The target is an acyl carrier protein from Streptomyces.

Target sequence: MTDTADRTAPVTAEDIRDWLADRVAFYLEVSADSIPPDVKFVEMGLDSVYAMTMCGDIEDRFELEVEPTIAWDHPTVAALTAHLHDVLGRR

Starting minibinder sequence: NIVKVLRKKVKALAKLLAKAPDGDPEDLRDLFIELMNAARKIVREIKKYMEKKAKGGLSEEEIKELEEIKEVLKEIFYELLEIRDKLKQ

Computed backbone of the complex, before any changes:
């Protein structure tokens, strides 16, 4: 049995997680493999200017509007991934 | 300049919240979001300059100005996040 649905658009939680880890790693100038998913962004050294830049990256990548506080309301890769996955599933 | 104006507005909001904790929180929350969005717009503008700096495209004077703006923005975000926490409870 073949799957007849077009799968090109669905964004999985793992895709979101990996993308966010890459963004954080880019700003921190480290390997994405070193980004712990359950550590707060501020504890990794991501300053607030970069966190707000990442909010814009999220809006651009997923074509959605997010609250400007999103990276502080969901302050880890894991928490932000879960939130974005939920938001994208409801659109 | 626009960053210093934003800092003054954020401090004014903090004072309003301290004086009238039982006031109309919906109005204060709307103002908070407006100020956060203003800060986001400023960050989008300086992102262009941060990218130019990485390529060696900024003069020493431009680098100093960029770093001063980044320091003021960090102060603004610190204050805004304290306001957010107070507006939640």
């Amino acid at each position: 049995m073949t799957d007849t649905a077009d799968r090109t658009a669905p964004v999985t939680a793992e895709d979101i997680r990996d993308w966010l880890a890459d963004r954080v790693a880019f700003y921190l100038e480290v390997s994405a493999d070193s980004i712990p998913p359950d550590v707060k962004f501020v504890e990794m050294g991501l300053d607030s200017v970069y966190a707000m830049t990442m909010c814009g990256d999220i809006e651009d990548r997923f074509e959605l509007e997010v609250e400007p506080t999103i990276a502080w309301d969901h302050p880890t890769v894991a928490a932000l991934t879960a939130h974005l996955h939920d938001v994208l599933g409801r659109r | 300049n626009i960053v210093k104006v934003l800092r003054k507005k954020v401090k004014a909001l903090a004072k309003l919240l301290a004086k009238a904790p039982d006031g109309d929180p919906e109005d204060l929350r709307d103002l908070f979001i407006e100020l956060m969005n203003a800060a986001r717009k400023i960050v989008r503008e300086i992102k262009k300059y941060m990218e130019k700096k990485a390529k060696g495209g900024l003069s020493e004077e431009e680098i100093k100005e960029l770093e001063e703006i980044k320091e003021v923005l960090k102060e603004i975000f610190y204050e805004l996040l304290e306001i957010r926490d107070k507006l939640k409870q």

All structures and outcomes here are computed predictions, and none has been checked by experiment.

## Variant 1

What do K70->T and F77->A do to the starting binder? The variant underperforms badly in silico and cannot be placed reliably on the target. In binder helix 3, K70 only grazes target V49, but F77 rests against target S48, V49 and M52, so losing the ring is the likelier cause. The start remains the parent sequence, the best design so far, which only an improvement replaces.

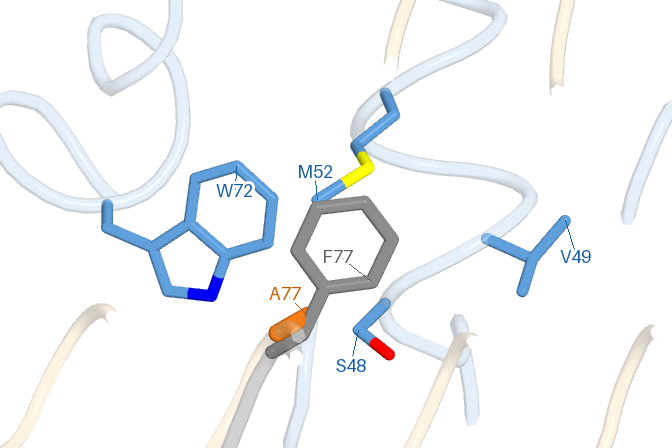
F77->A beside target S48, V49, M52 and W72, with the old side chain gray, the new one orange and target residues blue. In every panel, a dashed line is a polar contact in that particular model; the text follows the consensus of the predictions, so the two can differ.

## Variant 2

How does K70->H fare alone? Predicted affinity increases, and this becomes the parent sequence. Where lysine skims target V49, histidine hydrogen-bonds to target D47 and lies against D47, V49 and Y50. A polar ring plausibly suits this mix of acidic and hydrophobic groups. The binder also shifts, bringing its M50 onto target F26 and Y27 and taking its F32 and M36 off target T69.

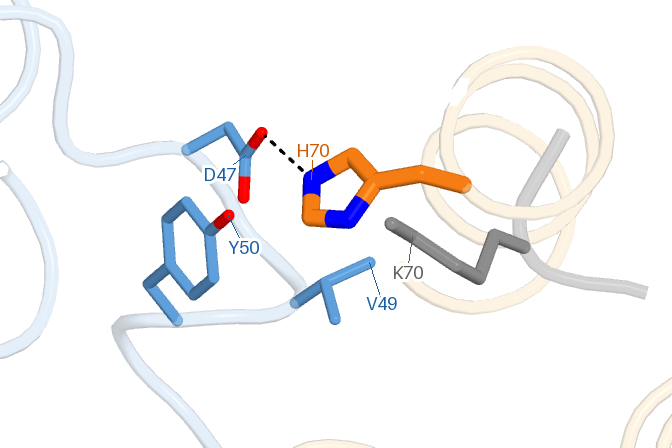
K70->H with target D47, V49 and Y50.

## Variant 3

What happens when F77->Y adds a hydroxyl to the ring? The calculation strongly disfavors it and finds no dependable binding arrangement. Phenylalanine sits against target S48, V49 and M52, a patch that may lack the room or a hydrogen-bond partner for a polar tip.

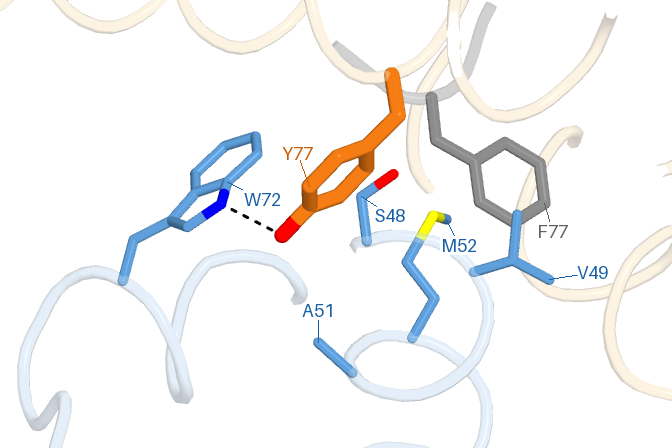
F77->Y among target S48, V49, A51, M52 and W72.

## Variant 4

Do K53->V and R84->A help or hurt? The pair comes out far behind in the prediction, with its placement uncertain. In the parent sequence, K53 forms a salt bridge with target E29, while R84 pairs with target E67 and D73 and hydrogen-bonds to T69. Neither replacement can complement an acid, so either loss could matter.

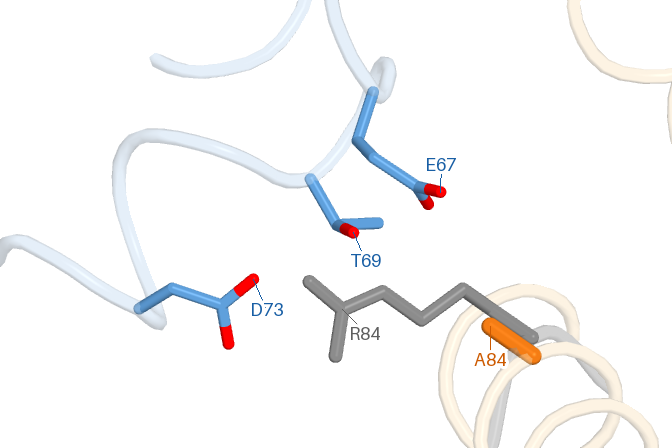
R84->A, overlaid on the parent sequence's pose, near target E67, T69 and D73.

## Variant 5

What follows from combining F32->N, L73->E, F77->Y and R84->Y? Predicted affinity decreases sharply, and no trustworthy complex emerges. Binder F32 has no consistent contact to lose, but the other substitutions put a charge where leucine meets target V49, remove the arginine paired with target E67 and D73, and repeat the tyrosine already disfavored alone.

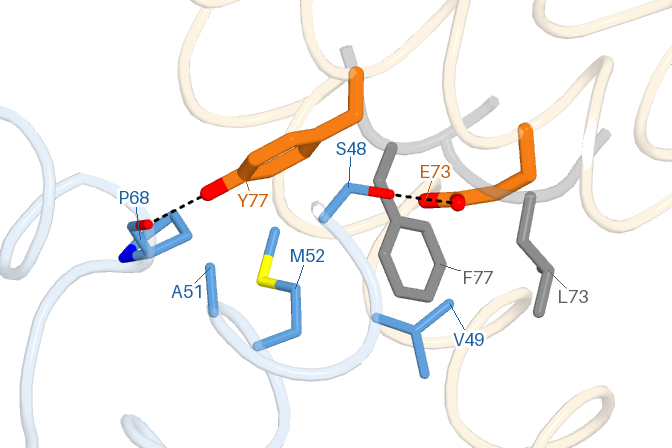
F77->Y and L73->E with target S48, V49, A51, M52 and P68.

## Variant 6

How does the binder respond to V43->I with L73->T? The pair is predicted to destabilize the complex greatly, leaving its geometry unresolved. In the parent sequence, V43 touches target T53 and L73 touches target V49. A short, polar threonine may cover V49 poorly, though this variant cannot separate the two effects.

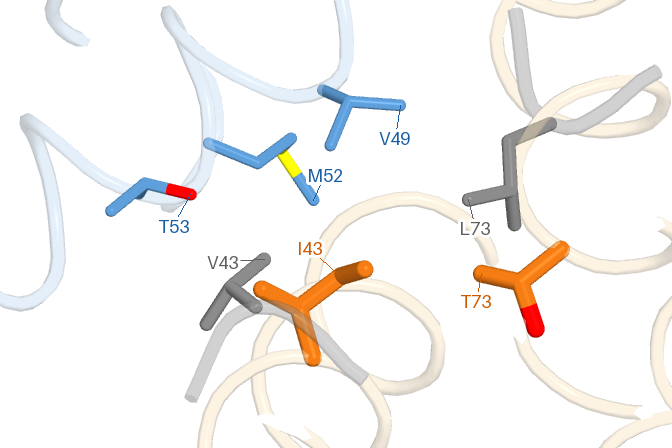
V43->I and L73->T near target V49, M52 and T53.

## Variant 7

What comes of L6->I and L81->I? The variant outperforms the parent sequence by a wide margin in silico and replaces it. Binder position 6 has no lasting target contact either way. At 81, leucine meets only target W72, whereas isoleucine also reaches M52 and T69, suggesting that a branch nearer the backbone fits better. Elsewhere, binder R40 gains contact with target P68, and binder I46 with target T53.

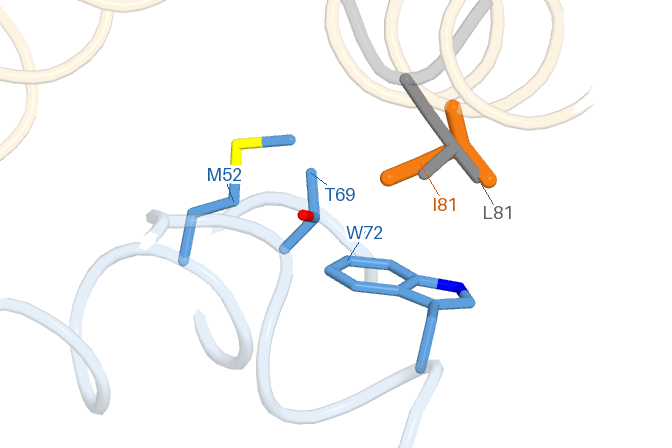
L81->I beside target M52, T69 and W72.

## Variant 8

Where do L73->F, K74->L, F77->Y and I81->K leave the design? It falls far behind in the prediction, without a credible docking. In the parent sequence, L73 brushes target S48 and V49, K74 leans on target D47 and V49, and I81 covers target M52, T69 and W72. Burying lysine in that last patch is probably costly, but F77->Y could explain the drop by itself.

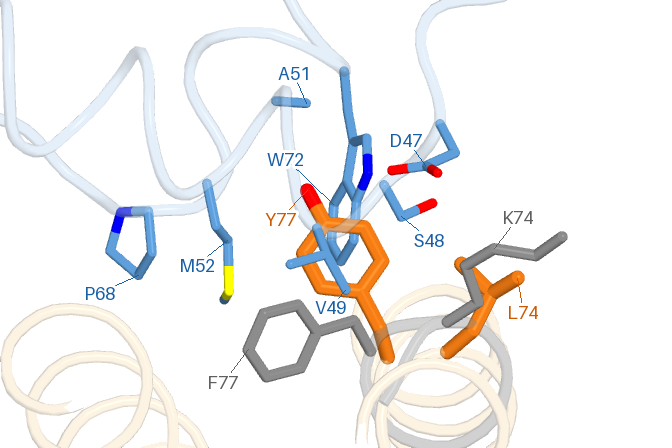
F77->Y and K74->L with target residues including D47, S48, V49 and M52.

## Variant 9

What if V43->I is paired with N1->S? The calculation favors this variant, and both substitutions are kept. Binder position 1 makes no steady contact before or after. At 43, valine touches target M52 and T53, while the larger isoleucine spans M52 and P68, plausibly a better hydrophobic match. This points suspicion at L73->T in variant 6, although the parent sequence differs.

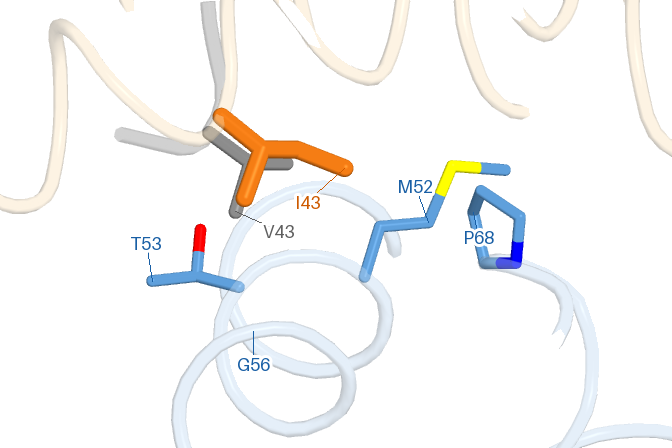
V43->I with target M52, T53, G56 and P68.

## Variant 10

What is the effect of I46->T with H70->V? Predicted affinity decreases steeply, and the binder's position becomes uncertain. Valine cannot reproduce histidine's hydrogen bond to target D47 and offers less surface to V49 and Y50. Threonine also shrinks the side chain lying on target T53, so both substitutions may contribute.

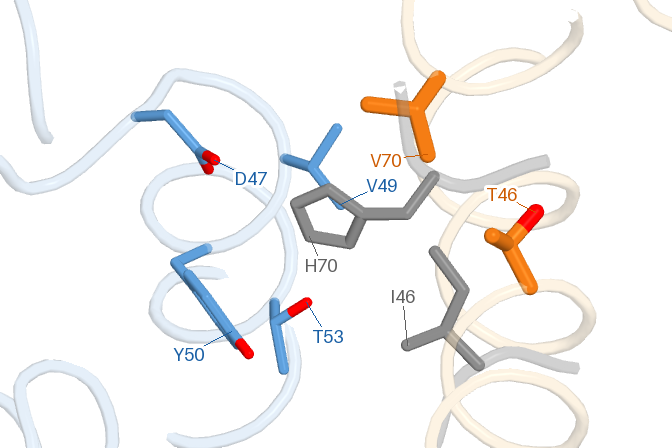
H70->V and I46->T near target D47, V49, Y50 and T53.

## Variant 11

How do R40->K, I46->L, Y78->F and R84->M fare together? They underperform severely in silico. Lysine loses arginine's salt bridge to target E59 and its hydrogen bond to the V66 backbone, and leucine leaves target T53. Phenylalanine lacks the hydroxyl that bonds to the target's S48 backbone, while methionine lies along target E67, P68 and T69 but cannot pair with D73. The lost polar links probably outweigh the added packing.

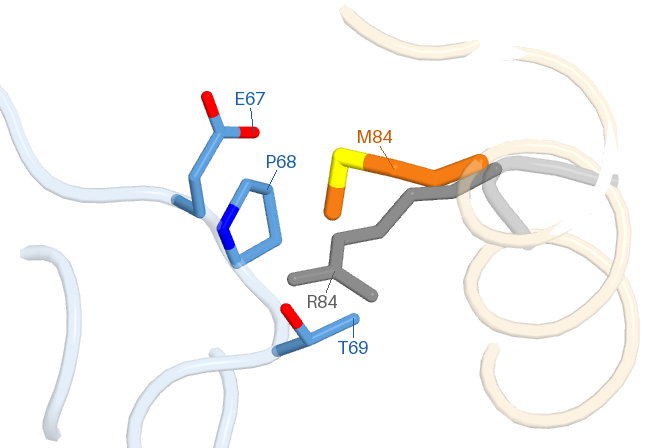
R84->M, with the old binder overlaid on the new pose, beside target E67, P68 and T69.

## Variant 12

What do the hydrophobic swaps L73->I and F77->L bring? They are predicted to destabilize the complex substantially. Binder position 73 still meets target V49, and 77 still meets target S48, V49 and M52, so these contacts explain little. Leucine may fill the space less fully than a ring, and some helix 2 contacts vanish, including binder M50 with target F26.

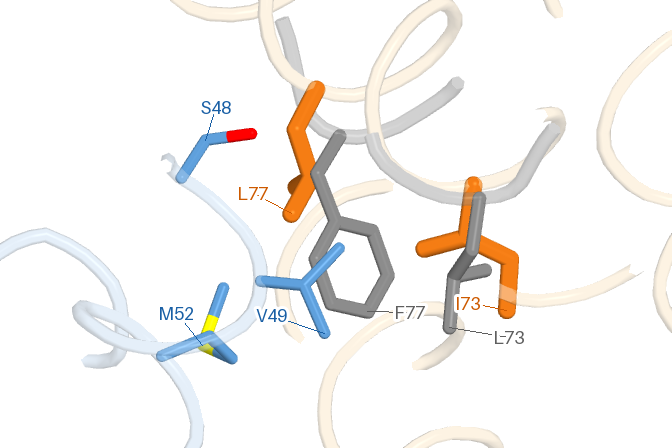
F77->L and L73->I against target S48, V49 and M52.

## Variant 13

What does K47->R do alone? It comes out far behind in the prediction. Arginine keeps lysine's contact with target G56 and salt bridges to D57 and D60, and adds T53, so the local contacts do not explain the result. Losses elsewhere might: binder I43, M50 and I81 part from target P68, F26 and M52, respectively.

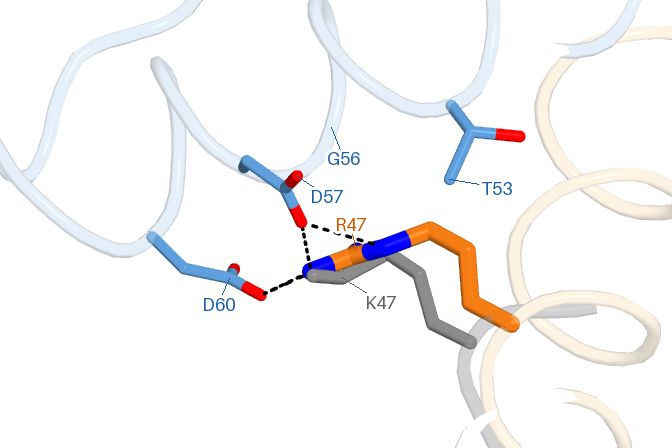
K47->R with target T53, G56, D57 and D60.

## Variant 14

What about K48->E with S59->T? The pair is heavily disfavored by the calculation. Neither position consistently touches the target before or after, so any explanation is indirect. Reversing a positive charge may weaken attraction to this acidic target, and binder Y78 loses its hydrogen bond to target S48.

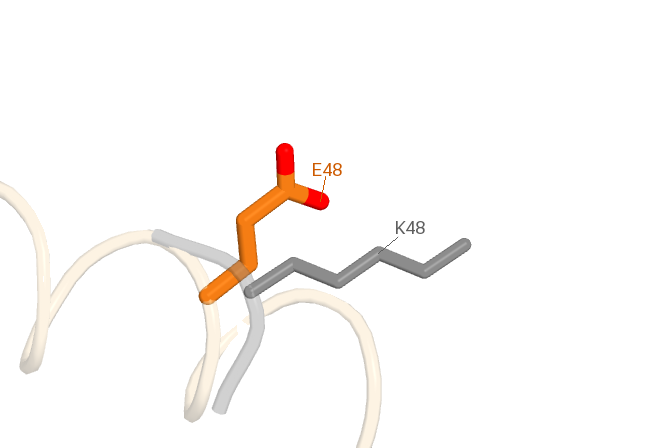
K48->E, with no target residue close enough to draw.

## Variant 15

How do K47->R, K74->A, Y78->D and E79->S work in combination? They are predicted to stabilize the complex, and all enter the parent sequence. Binder R47 retains the salt bridges to target D57 and D60. Alanine gives up lysine's contact with target D47 but keeps the backbone hydrogen bond to S48. Aspartate hydrogen-bonds to target S48 in place of tyrosine's bond to its backbone, and binder position 79 stays out of contact.

Since K47->R alone is disfavored, the gain appears to depend on its companions. Smaller side chains near target S48 may let the helices settle better.

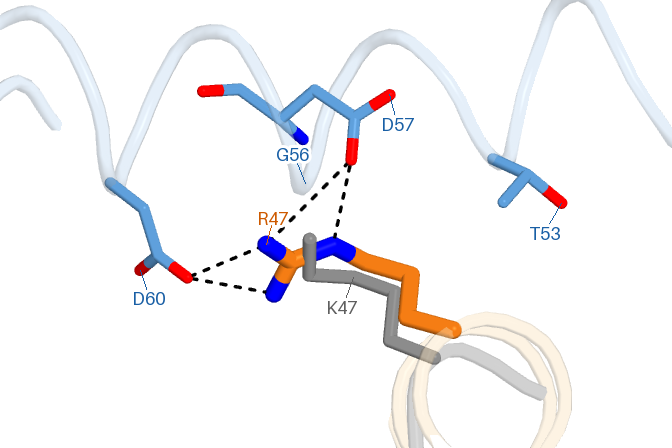
K47->R in this combination, beside target T53, G56, D57 and D60.

## Variant 16

What results from R47->D, A74->T, D78->N and I81->V? Predicted affinity decreases greatly, and no binding mode is convincing. Aspartate at 47 would face target D57 and D60, probably turning attraction into repulsion. The other substitutions may disturb the hydrogen bonds to target S48 and thin the packing on target M52, T69 and W72.

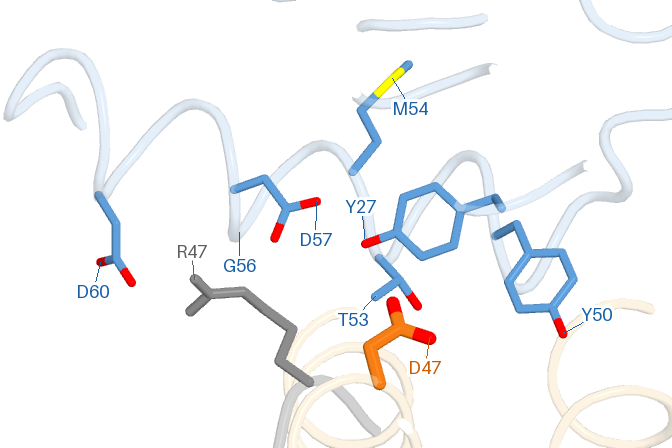
R47->D, overlaid on the parent sequence's pose, with target residues including T53, G56, D57 and D60.

## Variant 17

How does A54->M with L73->I compare? It is about level in the prediction, so the parent sequence stays. Methionine reaches target F26, which alanine does not, and isoleucine preserves leucine's contact with target V49, while binder R47 slips off target T53. This apparent tolerance of I73 makes F77->L the likelier problem in variant 12.

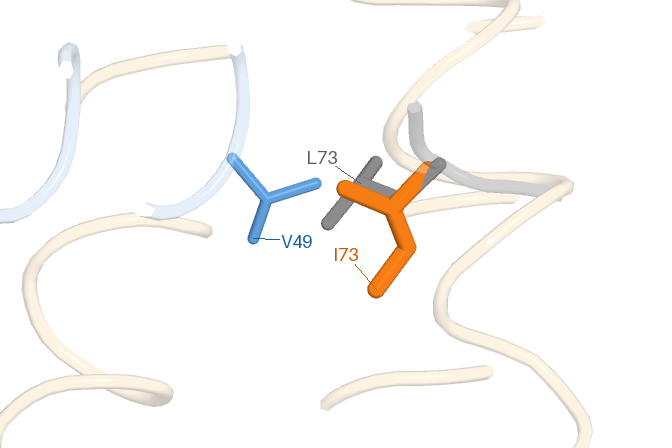
L73->I next to target V49.

## Variant 18

What happens with A14->G and M50->L? Predicted affinity is essentially unchanged, and neither is kept. Binder position 14 has no regular target contact, and leucine covers target F26, Y27 and Y50 as methionine does. This aromatic patch seems to accept either hydrophobic side chain.

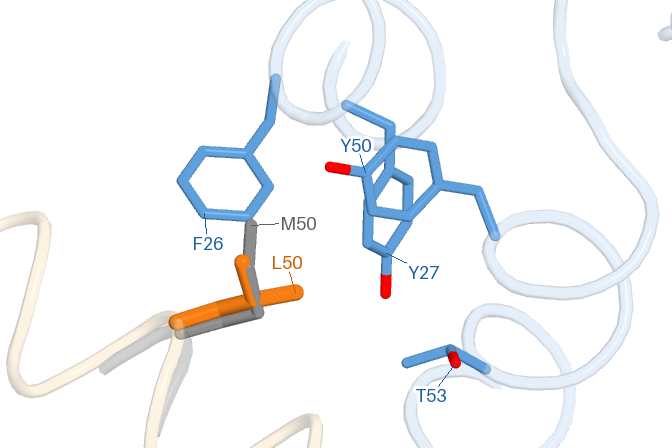
M50->L with target F26, Y27, Y50 and T53.

## Variant 19

Where do F77->I and D78->H lead? The variant underperforms markedly in silico. Isoleucine keeps the ring's partners and adds target W72, but histidine merely grazes target S48, where aspartate makes a hydrogen bond. Binder R40 also loses a salt bridge to target E67. The missing ring, the missing polar links or both could be responsible.

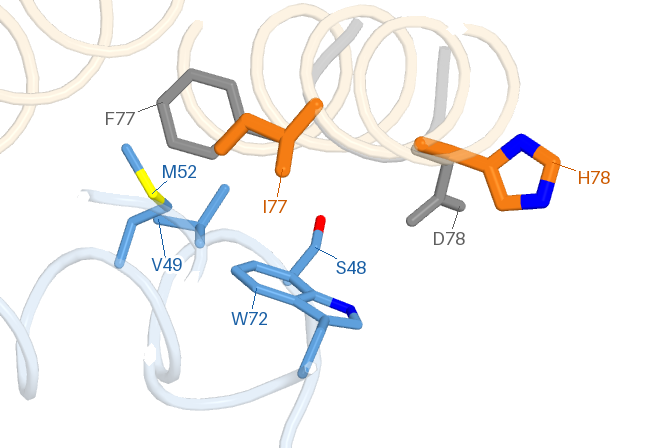
F77->I and D78->H near target S48, V49, M52 and W72.

## What the target asks of a binder

The best design overall is variant 15, far ahead of the start in the prediction. It carries N1->S, L6->I, V43->I, K47->R, K70->H, K74->A, Y78->D, E79->S and L81->I.

Final sequence: SIVKVIRKKVKALAKLLAKAPDGDPEDLRDLFIELMNAARKIIREIRKYMEKKAKGGLSEEEIKELEEIHEVLAEIFDSLIEIRDKLKQ

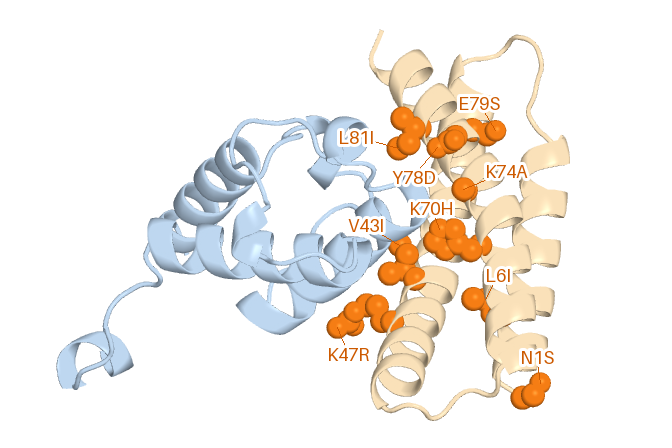
The whole final complex, with the target pale blue, the binder pale orange and side chains that differ from the start as orange spheres.

The predictions favor a hydrophobic center, with binder F77, I43 and I81 gathered around target M52. Beside it, they favor leucine or isoleucine at 73 against target V49, I46 against target T53, and methionine or leucine at 50 on the target's aromatic patch.

Around that center, they favor polar partners: binder H70 for target D47, hydrogen bonds from binder 74 and 78 to target S48, and positive side chains at binder 40, 47 and 84 for target E59, D57/D60 and D73, respectively.

They disfavor every tested variant that replaces F77, as well as combinations that make 73 or 81 polar or remove those positive charges. Most of this evidence comes from grouped substitutions, and K47->R shows that the same change can appear in both a much worse and a better predicted design.